Q: The target is a helicase associated domain-containing protein from Streptomyces erythrochromogenes: MNGRKRHLPRPPGETPAERRAALWDRNLGIAARYAAEHGHLHVPTGCIAEGLRLDAWLYRQRRAWRNGQLTPRQQAALTELGVAVEAPSASMQVPAAGDPG

The starting nanobody, numbered sequentially, is: QVQLQESGGGLEQAGDSLRLSCAASGLTLSNHAMGWFRQAPGKEREFVAYILWSSGITYYTNSVKGRFTISRDNAKNTVYLQMNSLKPEDTAVYYCARGRPGIVSTREDAYDYWGQGTQVTVSS

Predicted starting complex, target first:
């Protein structure tokens, strides 16, 4: 997904690092909207949300986290969504909005 | 004492702007969504907006998109709701709330701490 966004308008004066951060944040926002709309982040295989293969993106974030490749900022942002680094027995487990009660 | 304290409500005319503030004391906000809800007379409390504290990502109910902006100030442990182009239908008590950790939702039962509310009244 990141490399396929080269045709989006680039704000004047944006550095490559700022662009990479903005694209990552855009994808995180897609995940957040999905969670808000569906009440969970159990994304089905093959799910495309707002043009993003959200299932694949989340998988890559969990893998990057396990491999120590995410910044602390990125880890905090994923934690806010309930994305956790877990054993591979299940897809991401969203702490249930309203489920325990 | 742990609390969320809203302020900034008042009487405005349609078309005016108003900024609400919500100061948190004794609460950790990192890893939480912070939300604004509102309750008009005779209606159920409804979601207005949230901000994810660490990432700054925002989400808005359709009726306020383009008019309202939620923001936060990390140093002041404070959430804001800038309300522009106010309409009489924006009249309500506005509540600030903190989401349960790791839960992103527009449902009020996903929020574990609530402020007392601040009245916003918009006349035509």
């Amino acid at each position: 997904m990141n490399g396929r966004k080269r045709h989006l308008p680039r704000p004047p004066g944006e550095t490559p690092a700022e662009r990479r951060a903005a694209l990552w944040d855009r994808n995180l926002g897609i995940a957040a909207r999905y969670a808000a709309e569906h009440g969970h982040l159990h994304v089905p295989t093959g799910c495309i949300a707002e043009g993003l293969r959200l299932d694949a993106w989340l998988y890559r974030q969990r893998r990057a986290w396990r491999n120590g490749q995410l910044t602390p900022r990125q880890q905090a942002a994923l934690t806010e969504l309930g994305v956790a680094v877990e054993a591979p027995s299940a897809s991401m487990q969203v702490p249930a909005a309203g489920d325990p009660g | 004492q742990v609390q969320l304290q809203e302020s900034g409500g008042g009487l405005e005319q349609a078309g005016d702007s108003l900024r609400l503030s919500c100061a948190a004391s004794g609460l950790t906000l990192s890893n939480h969504a912070m939300g604004w809800f509102r309750q008009a007379p005779g209606k159920e409390r409804e979601f207005v907006a949230y901000i994810l504290w660490s990432s700054g990502i925002t989400y808005y109910t359709n009726s306020v998109k383009g008019r309202f902006t939620i923001s936060r100030d990390n140093a002041k442990n404070t959430v804001y709701l800038q309300m522009n182009s106010l309409k009489p239908e924006d009249t309500a008590v506005y509540y600030c709330a903190r989401g349960r950790p790791g839960i992103v939702s527009t449902r009020e039962d996903a929020y574990d701490y609530w402020g007392q509310g601040t009245q916003v009244t918009v006349s035509s």

A: Every structure and every gain, loss or tie described here is computed, not measured.

Q: I only have budget for mutants predicted to improve binding. Does Ser54→Lys with Tyr59→Glu qualify?

A: It doesn't; predicted binding goes down, and no reliable pose emerges. In the binder's CDR2, Ser54 hydrogen-bonds to target Glu80 through backbone and side chain, while Tyr59 rests against target Arg33. The new charges look complementary, but may not replace that close fit.

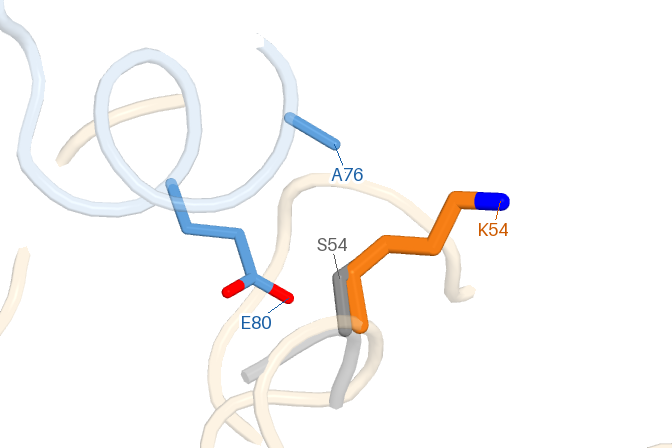
Ser54→Lys near Ala76 and Glu80, with old side chains gray, new ones orange and target residues blue. Dashes in these pictures mark polar contacts in a single prediction; the text follows the consensus of the predictions, so the two can differ.

Q: If Leu52→Met were the only difference from the current lead, would binding remain the same?

A: Yes, it is predicted to stay about the same. Leu52, in CDR2, only grazes the target. Flexible methionine packs against target Glu80 and Leu81, but binder Ser55 loses its hydrogen bonds to Glu80, perhaps cancelling the gain.

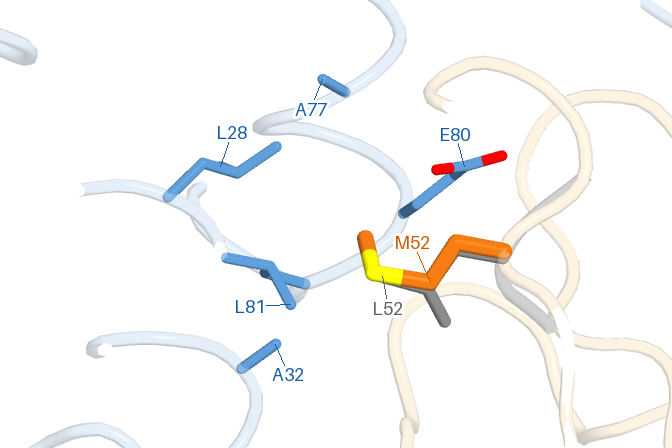
Leu52→Met near target Leu28, Glu80 and Leu81.

Q: Should Leu52→Val with Gly102→Thr go into affinity maturation?

A: No; the pair seems to undermine predicted binding, leaving no dependable pose. Valine shortens a side chain that hardly reaches the target, and threonine may disturb the backbone hydrogen bond between CDR3's Gly102 and target Gly82.

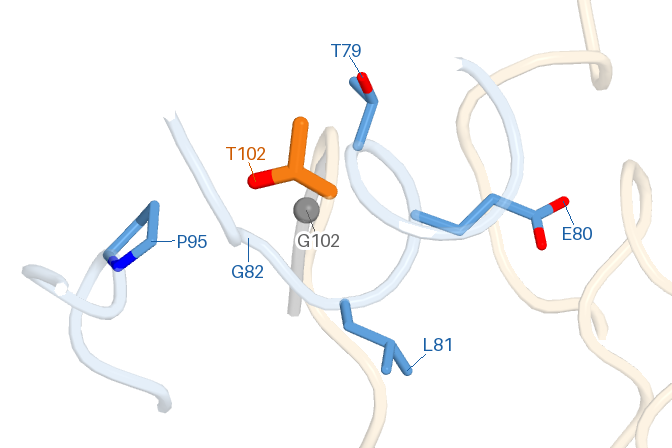
Gly102→Thr, overlaid on the earlier pose, near target Leu81 and Gly82.

Q: How does Gly102→Pro with Ile103→Val compare with the current lead?

A: It probably underperforms, and its modelled placement is uncertain. Ile103 only brushes target Glu80. Proline restricts the backbone and lacks an amide hydrogen, which could spoil the neighboring bond to target Gly82.

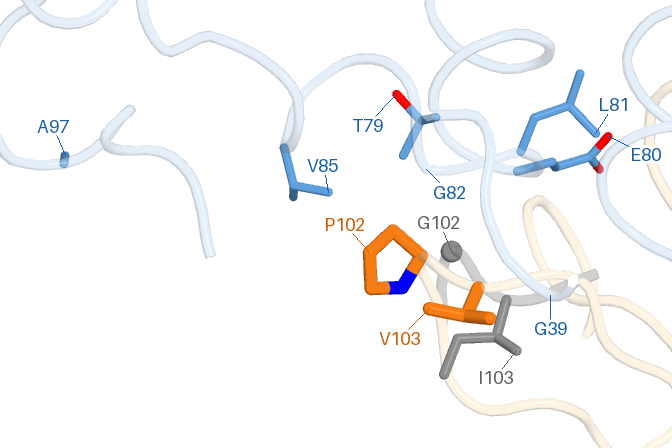
Gly102→Pro and Ile103→Val near target Glu80 and Gly82.

Q: What's the binding outcome of Ser55→Thr?

A: A predicted reduction, without a trustworthy pose. Ser55 hydrogen-bonds to target Glu80 through backbone and side chain. Threonine keeps the hydroxyl, but its extra methyl may not fit this arrangement.

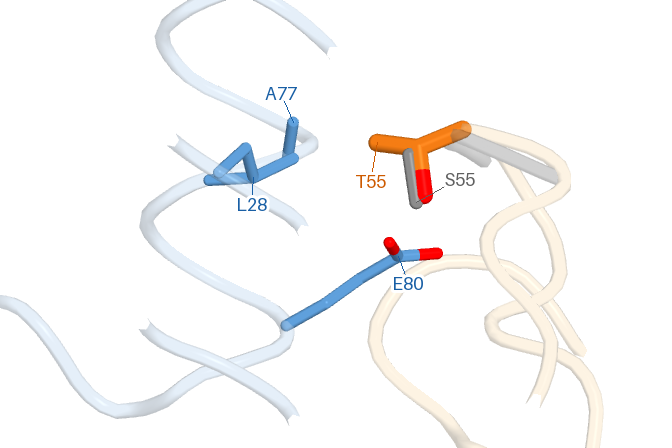
Ser55→Thr, overlaid on the earlier pose, near target Leu28 and Glu80.

Q: Does Ile57→Leu with Val104→Ile earn a place in my budget?

A: It doesn't; computed binding falls, with no clear pose. Ile57 in CDR2 lies against target Leu28 and Gly29, and Val104 in CDR3 against target Leu81. Both stay hydrophobic, so shape may matter at one or both sites.

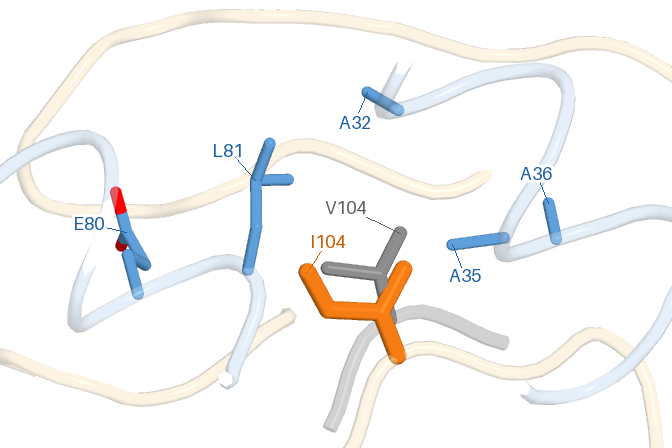
Val104→Ile near target Ala32, Ala36 and Leu81.

Q: With only Leu52→Ala and Ser55→Lys, would binding stay the same?

A: No, it is expected to decrease, and the model cannot place the binder confidently. Alanine removes hydrophobic bulk, while lysine removes the short hydroxyl side chain that bonds to target Glu80. Either could be responsible.

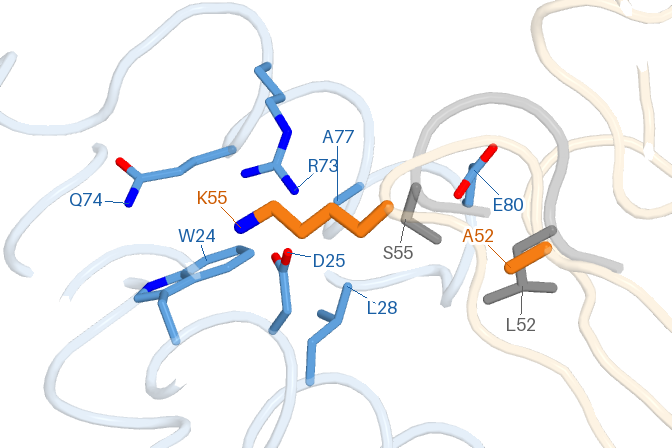
Ser55→Lys and Leu52→Ala, overlaid on the earlier pose, near target Leu28 and Glu80.

Q: Should Leu52→Gly with Val104→Thr go forward?

A: No; they seem to weaken predicted binding, and no convincing pose remains. Glycine may loosen CDR2, and threonine puts a polar group where valine meets the target's nonpolar Leu81.

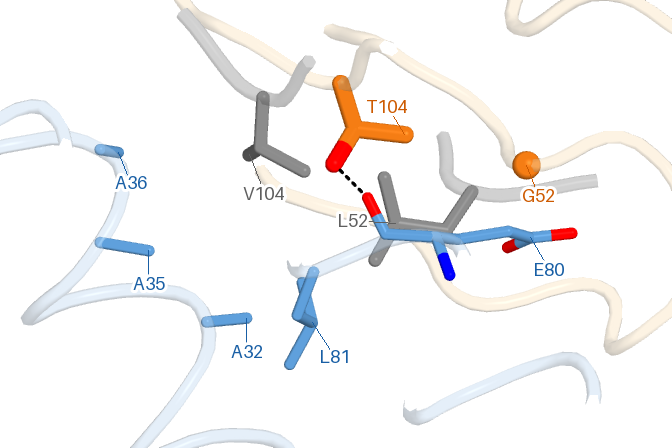
Val104→Thr and Leu52→Gly near target Ala32 and Leu81.

Q: Evaluate Tyr59→Phe with Val104→Tyr against the current lead.

A: It probably does worse, with an unresolved modelled pose. Phenylalanine keeps the ring that meets target Arg33 but drops the hydroxyl. Tyrosine may be too bulky beside target Leu81, though neither mutation is isolated.

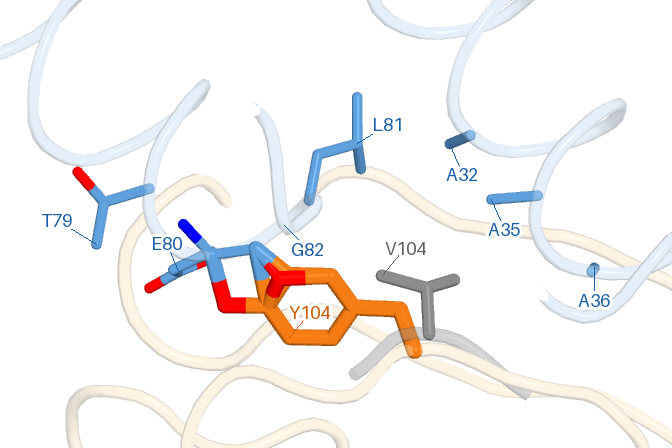
Val104→Tyr near target Ala35, Ala36 and Leu81.

Q: What results from Ser54→Tyr with Ile103→Trp?

A: A drop in predicted binding, again without a credible pose. Tyrosine is unlikely to reproduce serine's short-range bond to target Glu80, and tryptophan adds bulk where isoleucine only skims that residue.

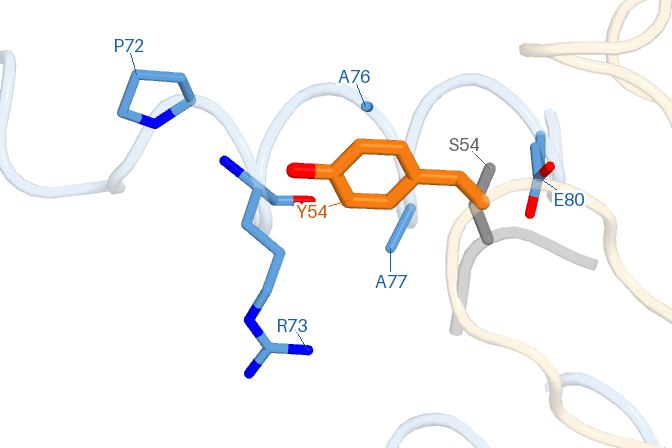
Ser54→Tyr near target Arg73, Ala76 and Glu80.

Q: Does Asn31→Val qualify for my budget?

A: It doesn't; predicted binding is flat. Both side chains at this CDR1 position pack against target Thr79, suggesting that the contact doesn't need asparagine's amide.

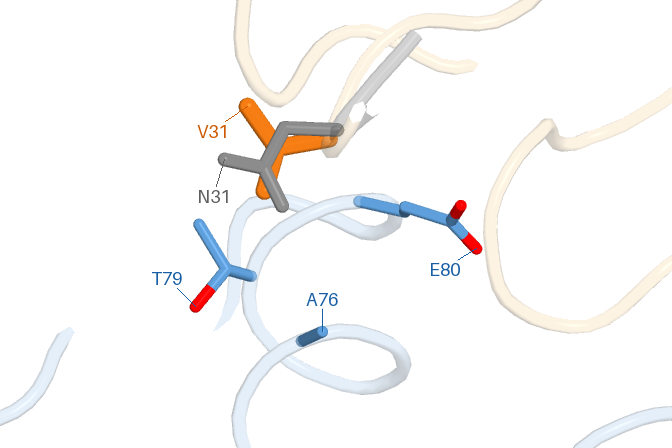
Asn31→Val near target Thr79 and Glu80.

Q: Would Asn31→Leu with Ile57→Tyr leave binding unchanged?

A: No, computed binding declines and the pose becomes doubtful. Position 31 tolerates hydrophobic valine, so suspicion leans toward the large ring replacing isoleucine against target Leu28 and Gly29, without clearing leucine.

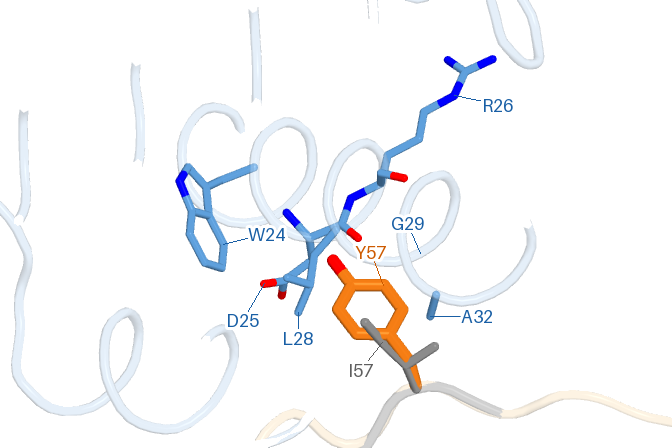
Ile57→Tyr, overlaid on the earlier pose, near target Asp25, Leu28 and Gly29.

Q: Should Leu52→Met with Ile103→Lys go into affinity maturation?

A: Yes; they seem to boost predicted binding, and this mutant becomes the current lead. Met52 packs against target Leu28 and Leu81, and Lys103 forms a backbone-to-backbone hydrogen bond with target Glu80, which isoleucine only brushed. Binder Asn31 loses its packing on target Thr79, and binder Ser54 and Ser55 lose their packing and backbone bond, respectively, with Glu80. Methionine alone is neutral, so lysine appears to tip the balance, although its new contact isn't a salt bridge.

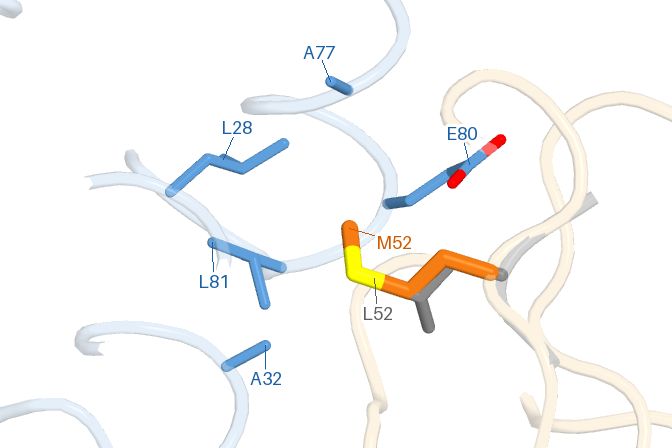
Leu52→Met near target Leu28 and Leu81, with the old binder overlaid on the new pose.

Q: How does Ser55→Thr fare against this current lead?

A: It probably outperforms it in modelled binding, and is carried forward. Ser55 now makes only glancing contacts, whereas threonine packs against target Leu28. Binder Ala33 gains a backbone hydrogen bond to target Glu80, while binder Met52 loses its packing on target Leu81. The same mutation hurts the starting design, so the methyl may help only once position 55 is released from Glu80.

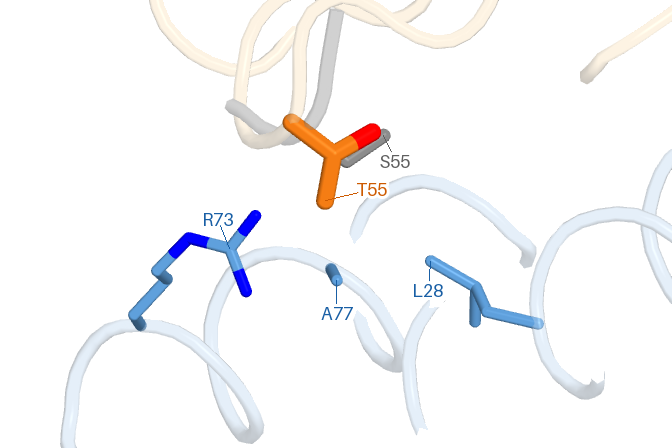
Ser55→Thr near target Leu28, Arg73 and Ala77.

Q: What's the binding outcome of Ser54→Asn?

A: A predicted reduction. Asparagine keeps both hydrogen bonds to target Glu80 and adds one to target Ala76's backbone, but loses serine's packing on target Ala76 and Ala77. A snug fit against this helix seems worth more than another hydrogen bond.

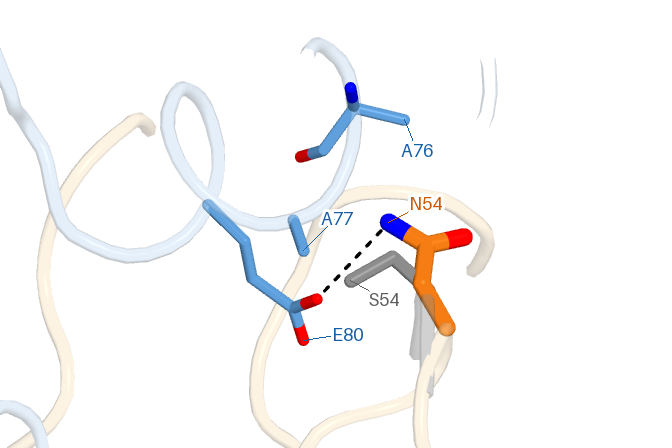
Ser54→Asn near target Ala76, Ala77 and Glu80.

Q: Does Asn31→Ser with Gly99→Ala make the budget?

A: It qualifies; predicted binding goes up, making this the current lead. The contacts don't explain why. Position 31 only grazes target Glu80 either way, and position 99 in CDR3 has no consistent target contact. Alanine might steady the loop, but neither mutation can be credited alone.

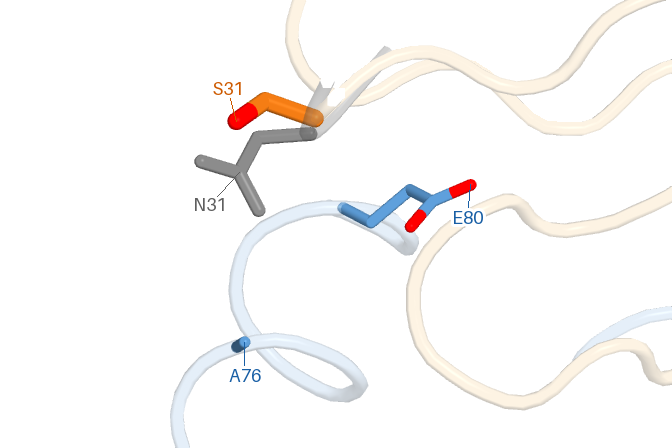
Asn31→Ser near target Ala76 and Glu80.

Q: If Gly102→Arg and Lys103→Gln were the only differences, would binding remain the same?

A: Yes, approximately, in the prediction, so the current lead stays. Gly102 and Lys103 by now touch the target only lightly. Arg102 packs against target Gly82 and Gln103 makes the backbone bond to target Glu80, without net benefit. Glycine and lysine therefore don't appear indispensable here.

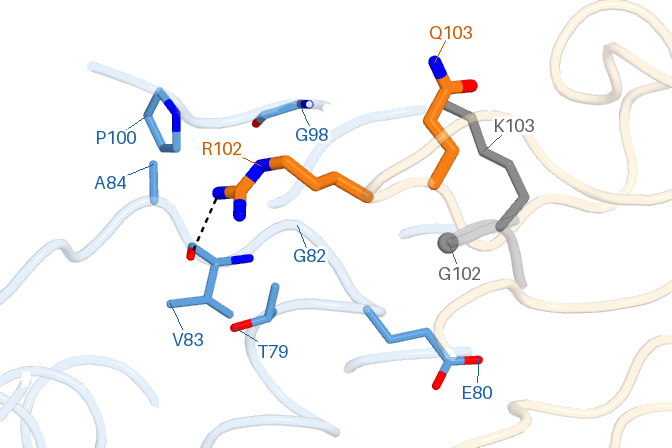
Gly102→Arg and Lys103→Gln near target Glu80 and Gly82.

Q: Which design is best overall?

A: The one carrying Asn31→Ser, Leu52→Met, Ser55→Thr, Gly99→Ala and Ile103→Lys. Its predicted binding is far better than the starting design's, with moderate confidence in the interface.

Its sequence is: QVQLQESGGGLEQAGDSLRLSCAASGLTLSSHAMGWFRQAPGKEREFVAYIMWSTGITYYTNSVKGRFTISRDNAKNTVYLQMNSLKPEDTAVYYCARARPGKVSTREDAYDYWGQGTQVTVSS

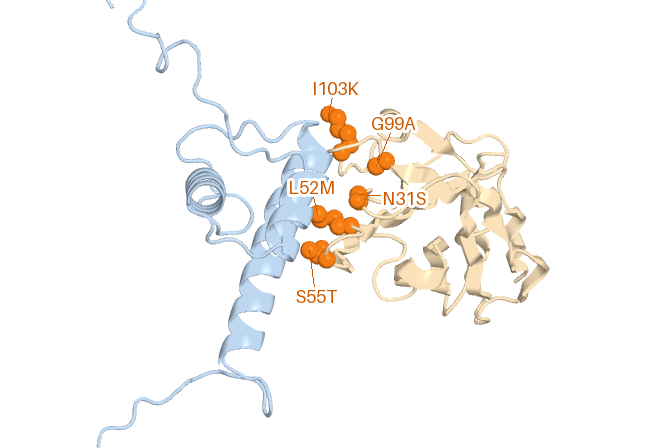
The final complex, with the target pale blue, the binder pale orange and the changed side chains as orange spheres.

Q: What does this target want from a binder?

A: The predictions favor hydrogen bonds converging on target Glu80, from the backbones of binder Ala33, Trp53 and Ser54 and from Ser54's hydroxyl. Small serine also fits closely against target Ala76 and Ala77.

Around that center, they favor moderately sized side chains with nonpolar surfaces. Binder Met52, Thr55 and Ile57 gather on target Leu28, with threonine helping only in the design carrying Met52 and Lys103. Binder Val104 packs against target Leu81 and makes a backbone bond to target Ala36. Binder Tyr50 and Tyr59 cover target Ala36 and Arg33. Positions 31 and 103 appear more accommodating.

The predictions argue against enlarging Ser54. They also disfavor shrinking position 52 or replacing Ile57, Tyr59 or Val104, though that evidence comes entirely from paired mutations.